Scientist: How does a binder grip a surface crowded with lysines and arginines, yet interrupted by an aspartate and several hydrophobic side chains? The target is a bacterial nitrogenase-associated protein: MEVIIYVKPECKNNKKQVEMLQSKNHSVTEKNIFEEEWTKEKLRPFFQNQPLEKWHNPYAPRVKSGEISPKNWDEDQVLAEMIQDNYLIRRPLLQAGDRQDCGFDSDLALELMASADVDEVLVCHQAGKVCD

The starting minibinder has 66 residues: SMSLEEIIKDFEEDMEWDDLMEQLDEKLSDEDFDRVFKIFVEALIKNDPGAKERMLALLREIAARQ

This is the structural model for those sequences.
């Protein structure tokens, strides 16, 4: 299926994420998260399925330094700050059809990695797992 | 920036898998990152309770080589 992924250029992790999605027969379009014209309306759908504390990147430079402390921000402030400093956006952002999510550990990412083979992967875990 | 040893300590303690992968990006060779990524995917899909210990062992091996 068609997948749009917003990534940091030259990131090895994001490159492997794209390769993984392509290996599952998805058509992947990469977008540079730092070059998008973000608005609150464009950002918000990527985060609505996540608790607020998971919206920002805790390892963004200004967060790591202690210059800012996003944990007390409301939704509107988190989105406004992400527009001003795109390092605050948790990566990757994913869109597939009318679904949007953030993080490669998201429900959307897990479904895309499983493709139509989610039951086959689960069956392999249950029926064919190595007994110790 | 965090050293590989600091990353390993934080991951052992409470760093999430997705954050681990972001922190490792510039710390590893392409070959080592590929090995690490495979364990990461196994942890996500297979929900394997041993994946964290295998990751820590691999990262400690890599750190000892550098």
């Amino acid at each position: 299926m068609e997948v749009i992924i917003y990534v940091k250029p030259e990131c090895k992790n994001n490159k492997k994420q794209v390769e993984m999605l392509q290996s599952k027969n998805h058509s992947v379009t990469e977008k540079n998260i730092f070059e998008e014209e973000w608005t609150k309306e464009k950002l918000r759908p990527f985060f609505q399925n996540q608790p607020l504390e998971k919206w920002h990147n805790p390892y963004a430079p200004r967060v790591k330094s202690g210059e800012i402390s996003p944990k007390n921000w409301d939704e509107d402030q988190v989105l406004a700050e992400m527009i001003q400093d795109n390092y605050l956006i948790r990566r990757p952002l994913l869109q597939a059809g009318d679904r949007q999510d953030c993080g490669f550990d998201s429900d959307l990412a897990l479904e895309l990695m499983a493709s139509a083979d989610v039951d086959e992967v689960l069956v392999c875990h249950q029926a064919g797992k190595v007994c110790d | 920036s965090m050293s590989l040893e600091e990353i390993i300590k934080d991951f052992e303690e409470d760093m999430e898998w997705d954050d681990l992968m972001e922190q490792l990006d510039e710390k590893l060779s392409d070959e080592d990152f590929d090995r690490v990524f495979k364990i990461f995917v196994e942890a996500l899909i297979k929900n394997d309770p041993g994946a964290k210990e295998r990751m820590l062992a691999l990262l400690r091996e890599i750190a000892a080589r550098q």

Colleague: None of these binders has been made or tested, so structures and outcomes alike are computed. Each trial edits the best design so far, the incumbent.

Scientist: The binder's Gln23, in helix 2, rests against target Tyr59. Would Gln23Tyr be a step backward?

Colleague: Yes, predicted binding worsens sharply. The tyrosine finds no steady partner, the pose shifts, and binder Glu16 loses its salt bridge to target Lys54. The ring may be too bulky here.

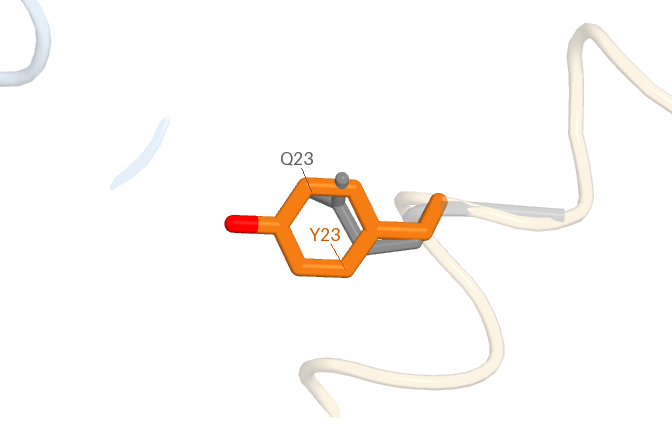
Gln23Tyr, old side chain gray and new orange, with the old binder overlaid on the new pose and no target residue (otherwise blue) near enough to draw. Here and below, any dashes link polar atoms that lie close in one sampled model; the discussion ignores those that don't recur across predictions.

Scientist: Binder Asp18 hydrogen-bonds to the target backbone at Phe104, Asp25 does so at Lys12 and Asn13, and helix 3's Phe37 meets target Lys16 and Gln17. Is Asp18Glu/Asp25Glu/Phe37Lys predicted to bind more strongly?

Colleague: No, far more weakly, and no reliable pose emerges. Lysine might be repelled by target Lys16, but no single edit can be blamed.

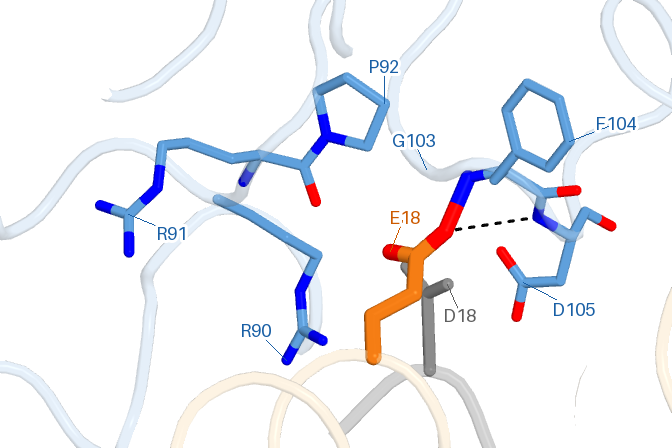
Asp18Glu beside target Arg90, Phe104 and Asp105.

Scientist: Binder Asp25, in helix 2, also touches target Cys11 and Lys12. Quick check on Asp25Ser: gain, loss, or wash?

Colleague: A predicted gain, making this the incumbent. Serine keeps both backbone hydrogen bonds and settles against target Asn13. A small hydroxyl may fit this stretch more comfortably than a carboxylate.

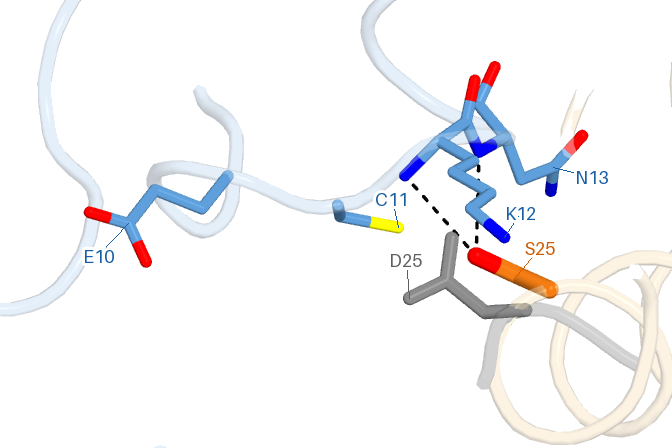
Asp25Ser beside target Cys11, Lys12 and Asn13.

Scientist: Suppose Ser25Pro replaces that hydrogen-bonding serine. Would that be an upgrade?

Colleague: No, a predicted downgrade. Proline touches target Lys12 and Asn13 and bonds to Lys12 through its own backbone, but serine's bonds to the target backbone disappear, which probably explains the cost.

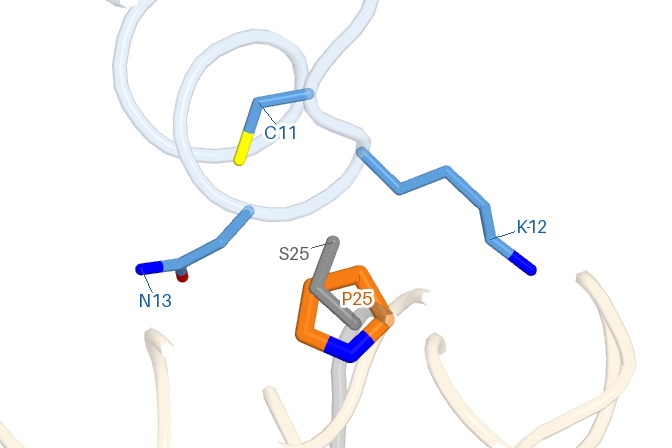
Ser25Pro beside target Cys11, Lys12 and Asn13.

Scientist: The binder's loop residue Glu16 and helix 2's Asp18 both sit near target Asp105, while helix 3's Asp30 pairs with target Lys12. Would Glu16Asp/Asp18Asn/Asp30Glu be a step backward?

Colleague: No, a predicted step forward, and all three join the incumbent. Asp16 forms salt bridges with target Lys54 and Arg90, and Glu30 with target Lys15. Asn18 hydrogen-bonds to the target backbone at both Arg91 and Phe104. Its neutral amide plausibly eases repulsion from Asp105, though the credit can't be divided.

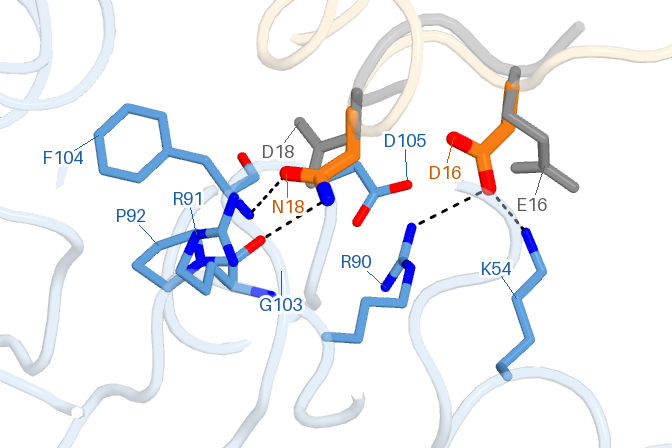
Asp18Asn and Glu16Asp among target Lys54, Arg90, Arg91, Phe104 and Asp105.

Scientist: Ser29, in a binder loop, only grazes target Lys12. Is Ser29Arg predicted to bind more strongly?

Colleague: No, it appears comparable, so the incumbent stays. Arginine makes no lasting contact, suggesting a peripheral position.

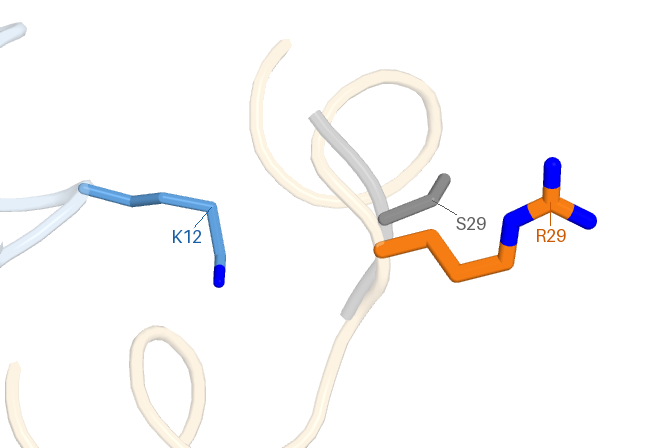
Ser29Arg near target Lys12.

Scientist: And Ser29Lys, at that same glancing contact: gain, loss, or wash?

Colleague: A predicted wash. Lysine also just brushes target Lys12, probably too lightly for its charge to matter.

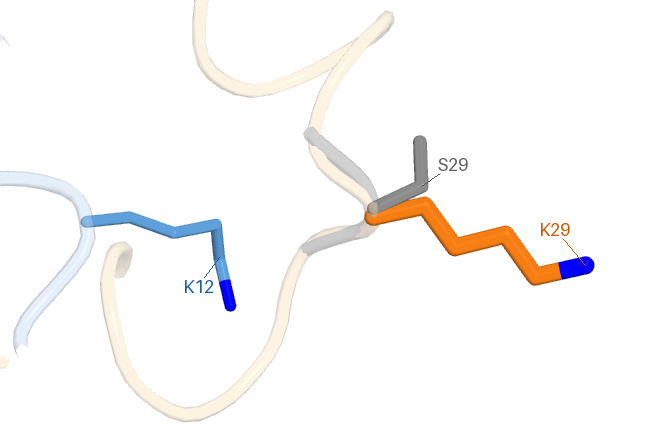
Ser29Lys near target Lys12.

Scientist: Binder Asn18 links two stretches of target backbone. Would swapping in Asn18Val be an upgrade?

Colleague: No, a downgrade in modelled binding. Valine still touches target Arg90 and Asp105, but its side chain cannot hydrogen-bond, and losing both links is the likely cost.

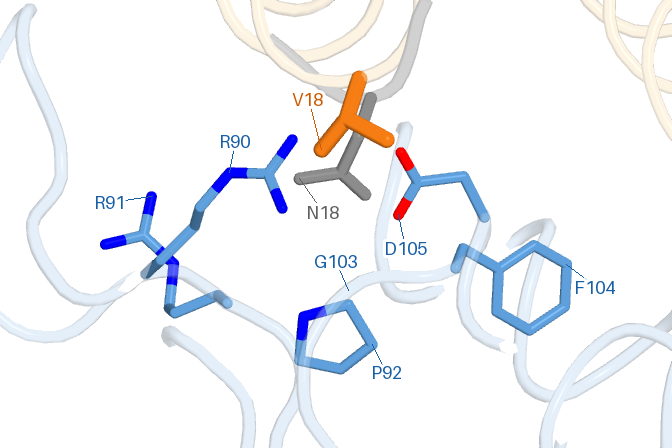
Asn18Val among target Arg90, Arg91, Phe104 and Asp105.

Scientist: Binder Ser25 holds the target backbone. In helix 3, Phe33 lies against target Lys12, Asn13 and Lys16, and Leu44 against target Asp105. Would Ser25Asp/Phe33Met/Leu44Val be a step backward?

Colleague: No, the prediction is more like standing still. Asp25 keeps the bonds to the target backbone, Met33 touches only Lys12, and Val44 still meets Asp105. Since serine alone beats aspartate, the other edits may compensate, but the contacts don't show how.

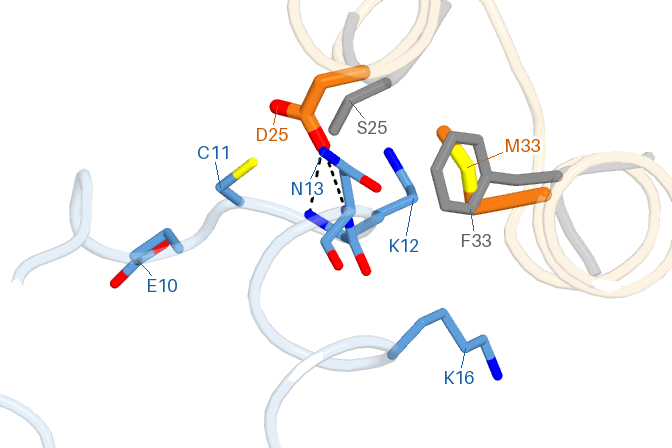
Ser25Asp and Phe33Met beside target Cys11, Lys12, Asn13 and Lys16.

Scientist: Binder Glu22 bonds to target Asn13 and Arg91, Leu28's loop backbone to target Lys12, and Asp34 pairs with target Lys16. Is Glu22Asp/Leu28Asp/Asp34Tyr predicted to bind more strongly?

Colleague: No, much more weakly. Removing Asp34's charge could contribute, but without a trustworthy pose the cause stays open.

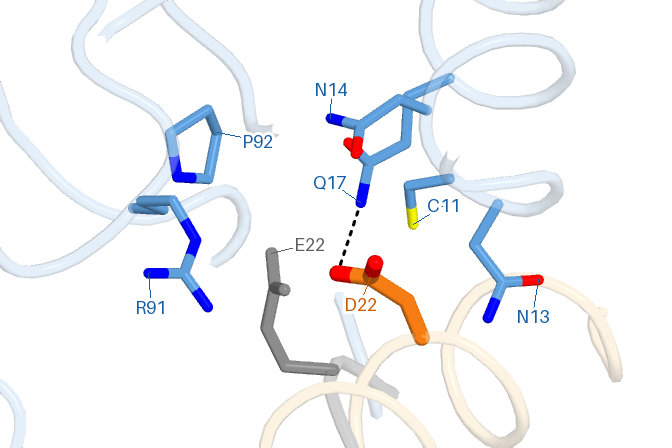
Glu22Asp near target Asn13, Gln17 and Arg91.

Scientist: Back to binder Gln23, against target Tyr59. Gln23Met: gain, loss, or wash?

Colleague: A computed wash. Methionine keeps that contact, suggesting that a flexible, unbranched chain serves where tyrosine's ring does not.

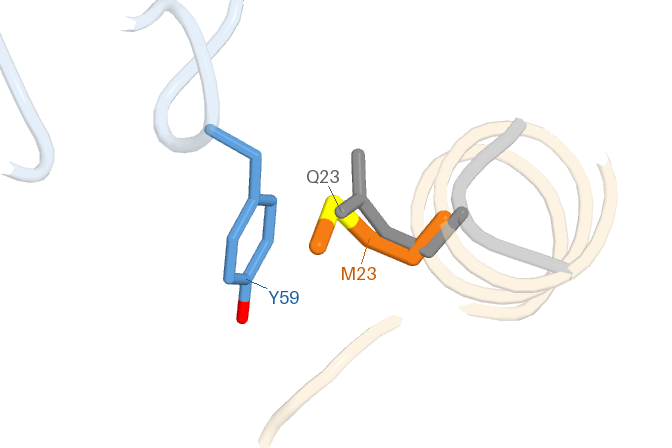
Gln23Met beside target Tyr59.

Scientist: Helix 2's Glu22 has that hydrogen bond to target Asn13 and salt bridge to target Arg91. Would Glu22Ala be an upgrade?

Colleague: No, more of a wash in the predictions. Alanine loses both and hardly reaches Asn13. Perhaps those bonds only just repay the cost of stripping water from glutamate.

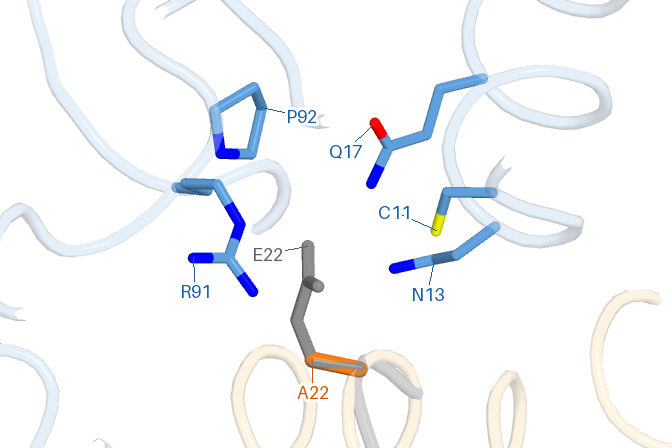
Glu22Ala near target Asn13 and Arg91.

Scientist: Binder Leu28 bonds to target Lys12, Phe37 covers target Lys16, Gln17 and Met20, and Val41 also meets Met20. Would Leu28Lys/Phe37Val/Val41Thr be a step backward?

Colleague: Yes, predicted binding worsens greatly. Val37 keeps only Lys16, Lys28 and Thr41 scarcely make contact, and binder Ser25 loses its hydrogen bonds. Thinner hydrophobic packing may contribute, though the edits are confounded.

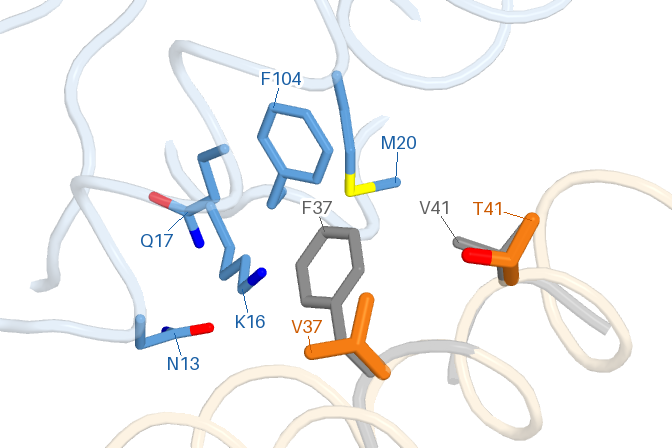
Phe37Val and Val41Thr near target Lys16, Gln17 and Met20.

Scientist: Helix 1's Asp10 skims target Tyr59 and Lys64. Binder Asp19 touches target Pro58 and Tyr59 and pairs with Arg90, while binder Phe33 spans target Lys12, Asn13 and Lys16. Is Asp10Met/Asp19Tyr/Phe33Leu predicted to bind more strongly?

Colleague: No, far more weakly. Met10 stays marginal, Tyr19 touches more of the target but forfeits the salt bridge, and Leu33 keeps only Lys16. Either loss could matter.

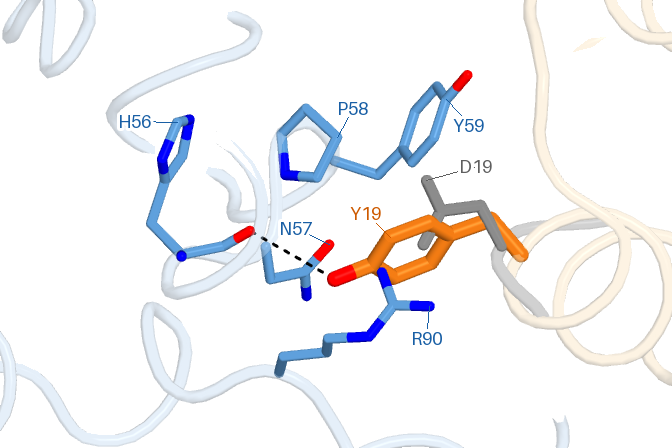
Asp19Tyr among target Asn57, Pro58, Tyr59 and Arg90.

Scientist: Binder Glu22 again, partner of target Asn13 and Arg91. Glu22Leu: gain, loss, or wash?

Colleague: A large predicted loss. Leucine only skims both partners, and binder Ser25 loses its bonds to the target backbone. Since alanine is tolerated, the likely trouble is branched, greasy bulk disturbing a polar neighborhood.

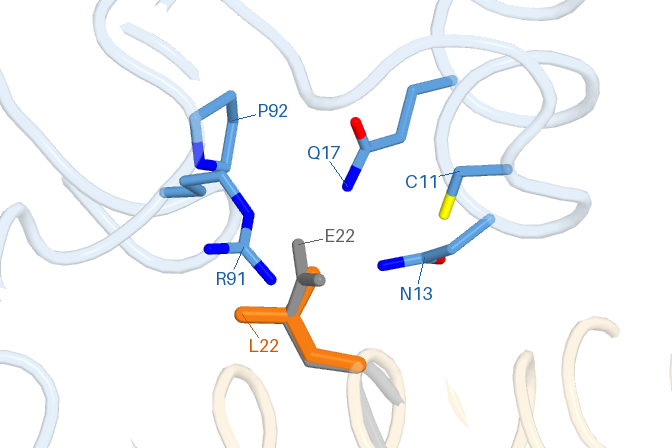
Glu22Leu near target Asn13 and Arg91.

Scientist: Suppose Asn18Tyr replaces the amide bonded to target Arg91 and Phe104. Would that be an upgrade?

Colleague: No, a steep predicted downgrade. Tyrosine keeps the Arg91 bond but loses the one to Phe104, along with packing against target Gly103 and Asp105. It is probably too large for this niche.

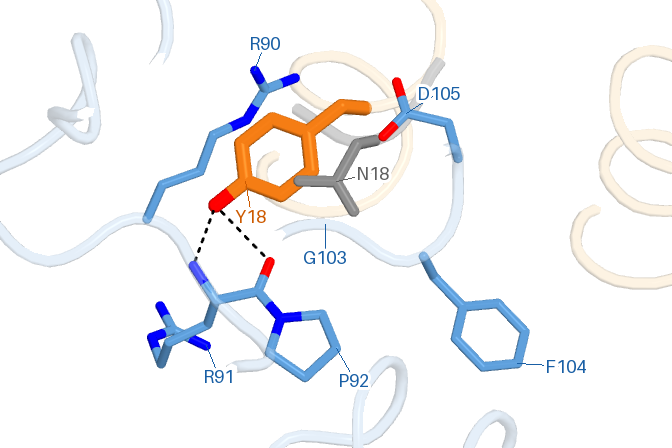
Asn18Tyr among target Arg90, Arg91, Gly103 and Phe104.

Scientist: Binder Asn18 holds that backbone, Asp19 pairs with target Arg90, and Phe33 leans on the target helix around Asn13. Would Asn18Thr/Asp19Tyr/Phe33Tyr be a step backward?

Colleague: Yes, expected binding falls sharply. Tyr33 adds a hydrogen bond to Asn13, but Thr18 loses the backbone bonds, Tyr19 loses the salt bridge, and binder Ser25 releases the target backbone. Those losses presumably outweigh the addition.

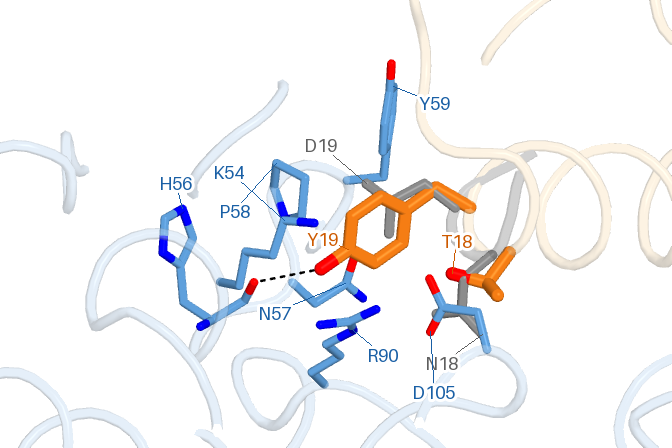
Asn18Thr and Asp19Tyr near target Pro58, Tyr59, Arg90 and Asp105.

Scientist: Alongside Asn18's backbone links, binder Met21 grazes target Asn13, and Phe37 covers target Lys16, Gln17 and Met20. Is Asn18Ser/Met21Ala/Phe37His predicted to bind more strongly?

Colleague: No, much more weakly. Ser18 loses both links, Ala21 remains marginal, and His37 gives up Gln17. Serine may be too short, though its effect isn't isolated.

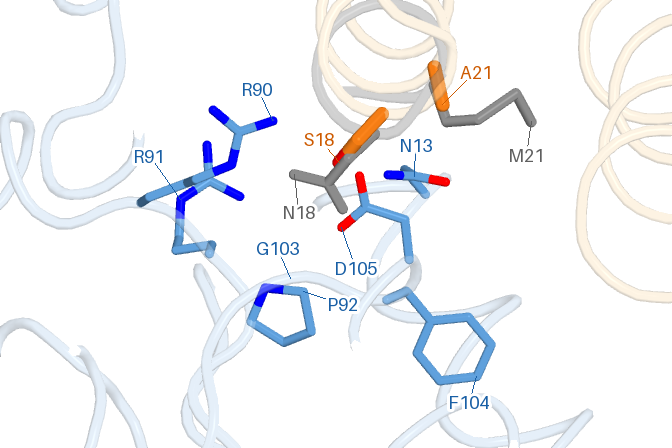
Asn18Ser and Met21Ala near target Asn13, Arg90 and Asp105.

Scientist: Which design comes out best?

Colleague: The one carrying Glu16Asp/Asp18Asn/Asp25Ser/Asp30Glu, predicted to bind far better than the start: SMSLEEIIKDFEEDMDWNDLMEQLSEKLSEEDFDRVFKIFVEALIKNDPGAKERMLALLREIAARQ

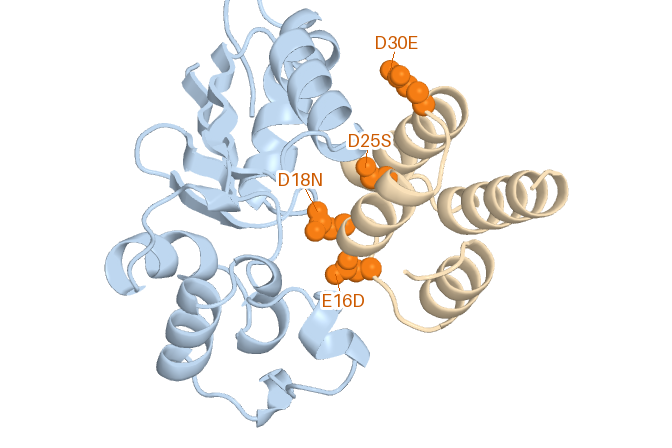
The final complex, target pale blue and binder pale orange, with side chains that differ from the start as orange spheres.

Scientist: So what does this target want from a binder?

Colleague: The predictions favor compact, neutral side chains that hydrogen-bond to its backbone: binder Asn18 at target Arg91 and Phe104, and binder Ser25 at target Lys12 and Asn13. Single edits support both. Less directly, they favor acids at binder positions 16, 19, 30 and 34, facing the target's lysines and Arg90, and hydrophobic cover from binder Phe33, Phe37 and Val41 along the target helix from Lys12 to Met20.

Binder position 29 accepts positive charge, 23 accepts methionine, and 22 accepts alanine. The predictions argue against valine or tyrosine at 18, leucine at 22, tyrosine at 23 and proline at 25, and more broadly against edits that break the hydrogen bonds to the target backbone.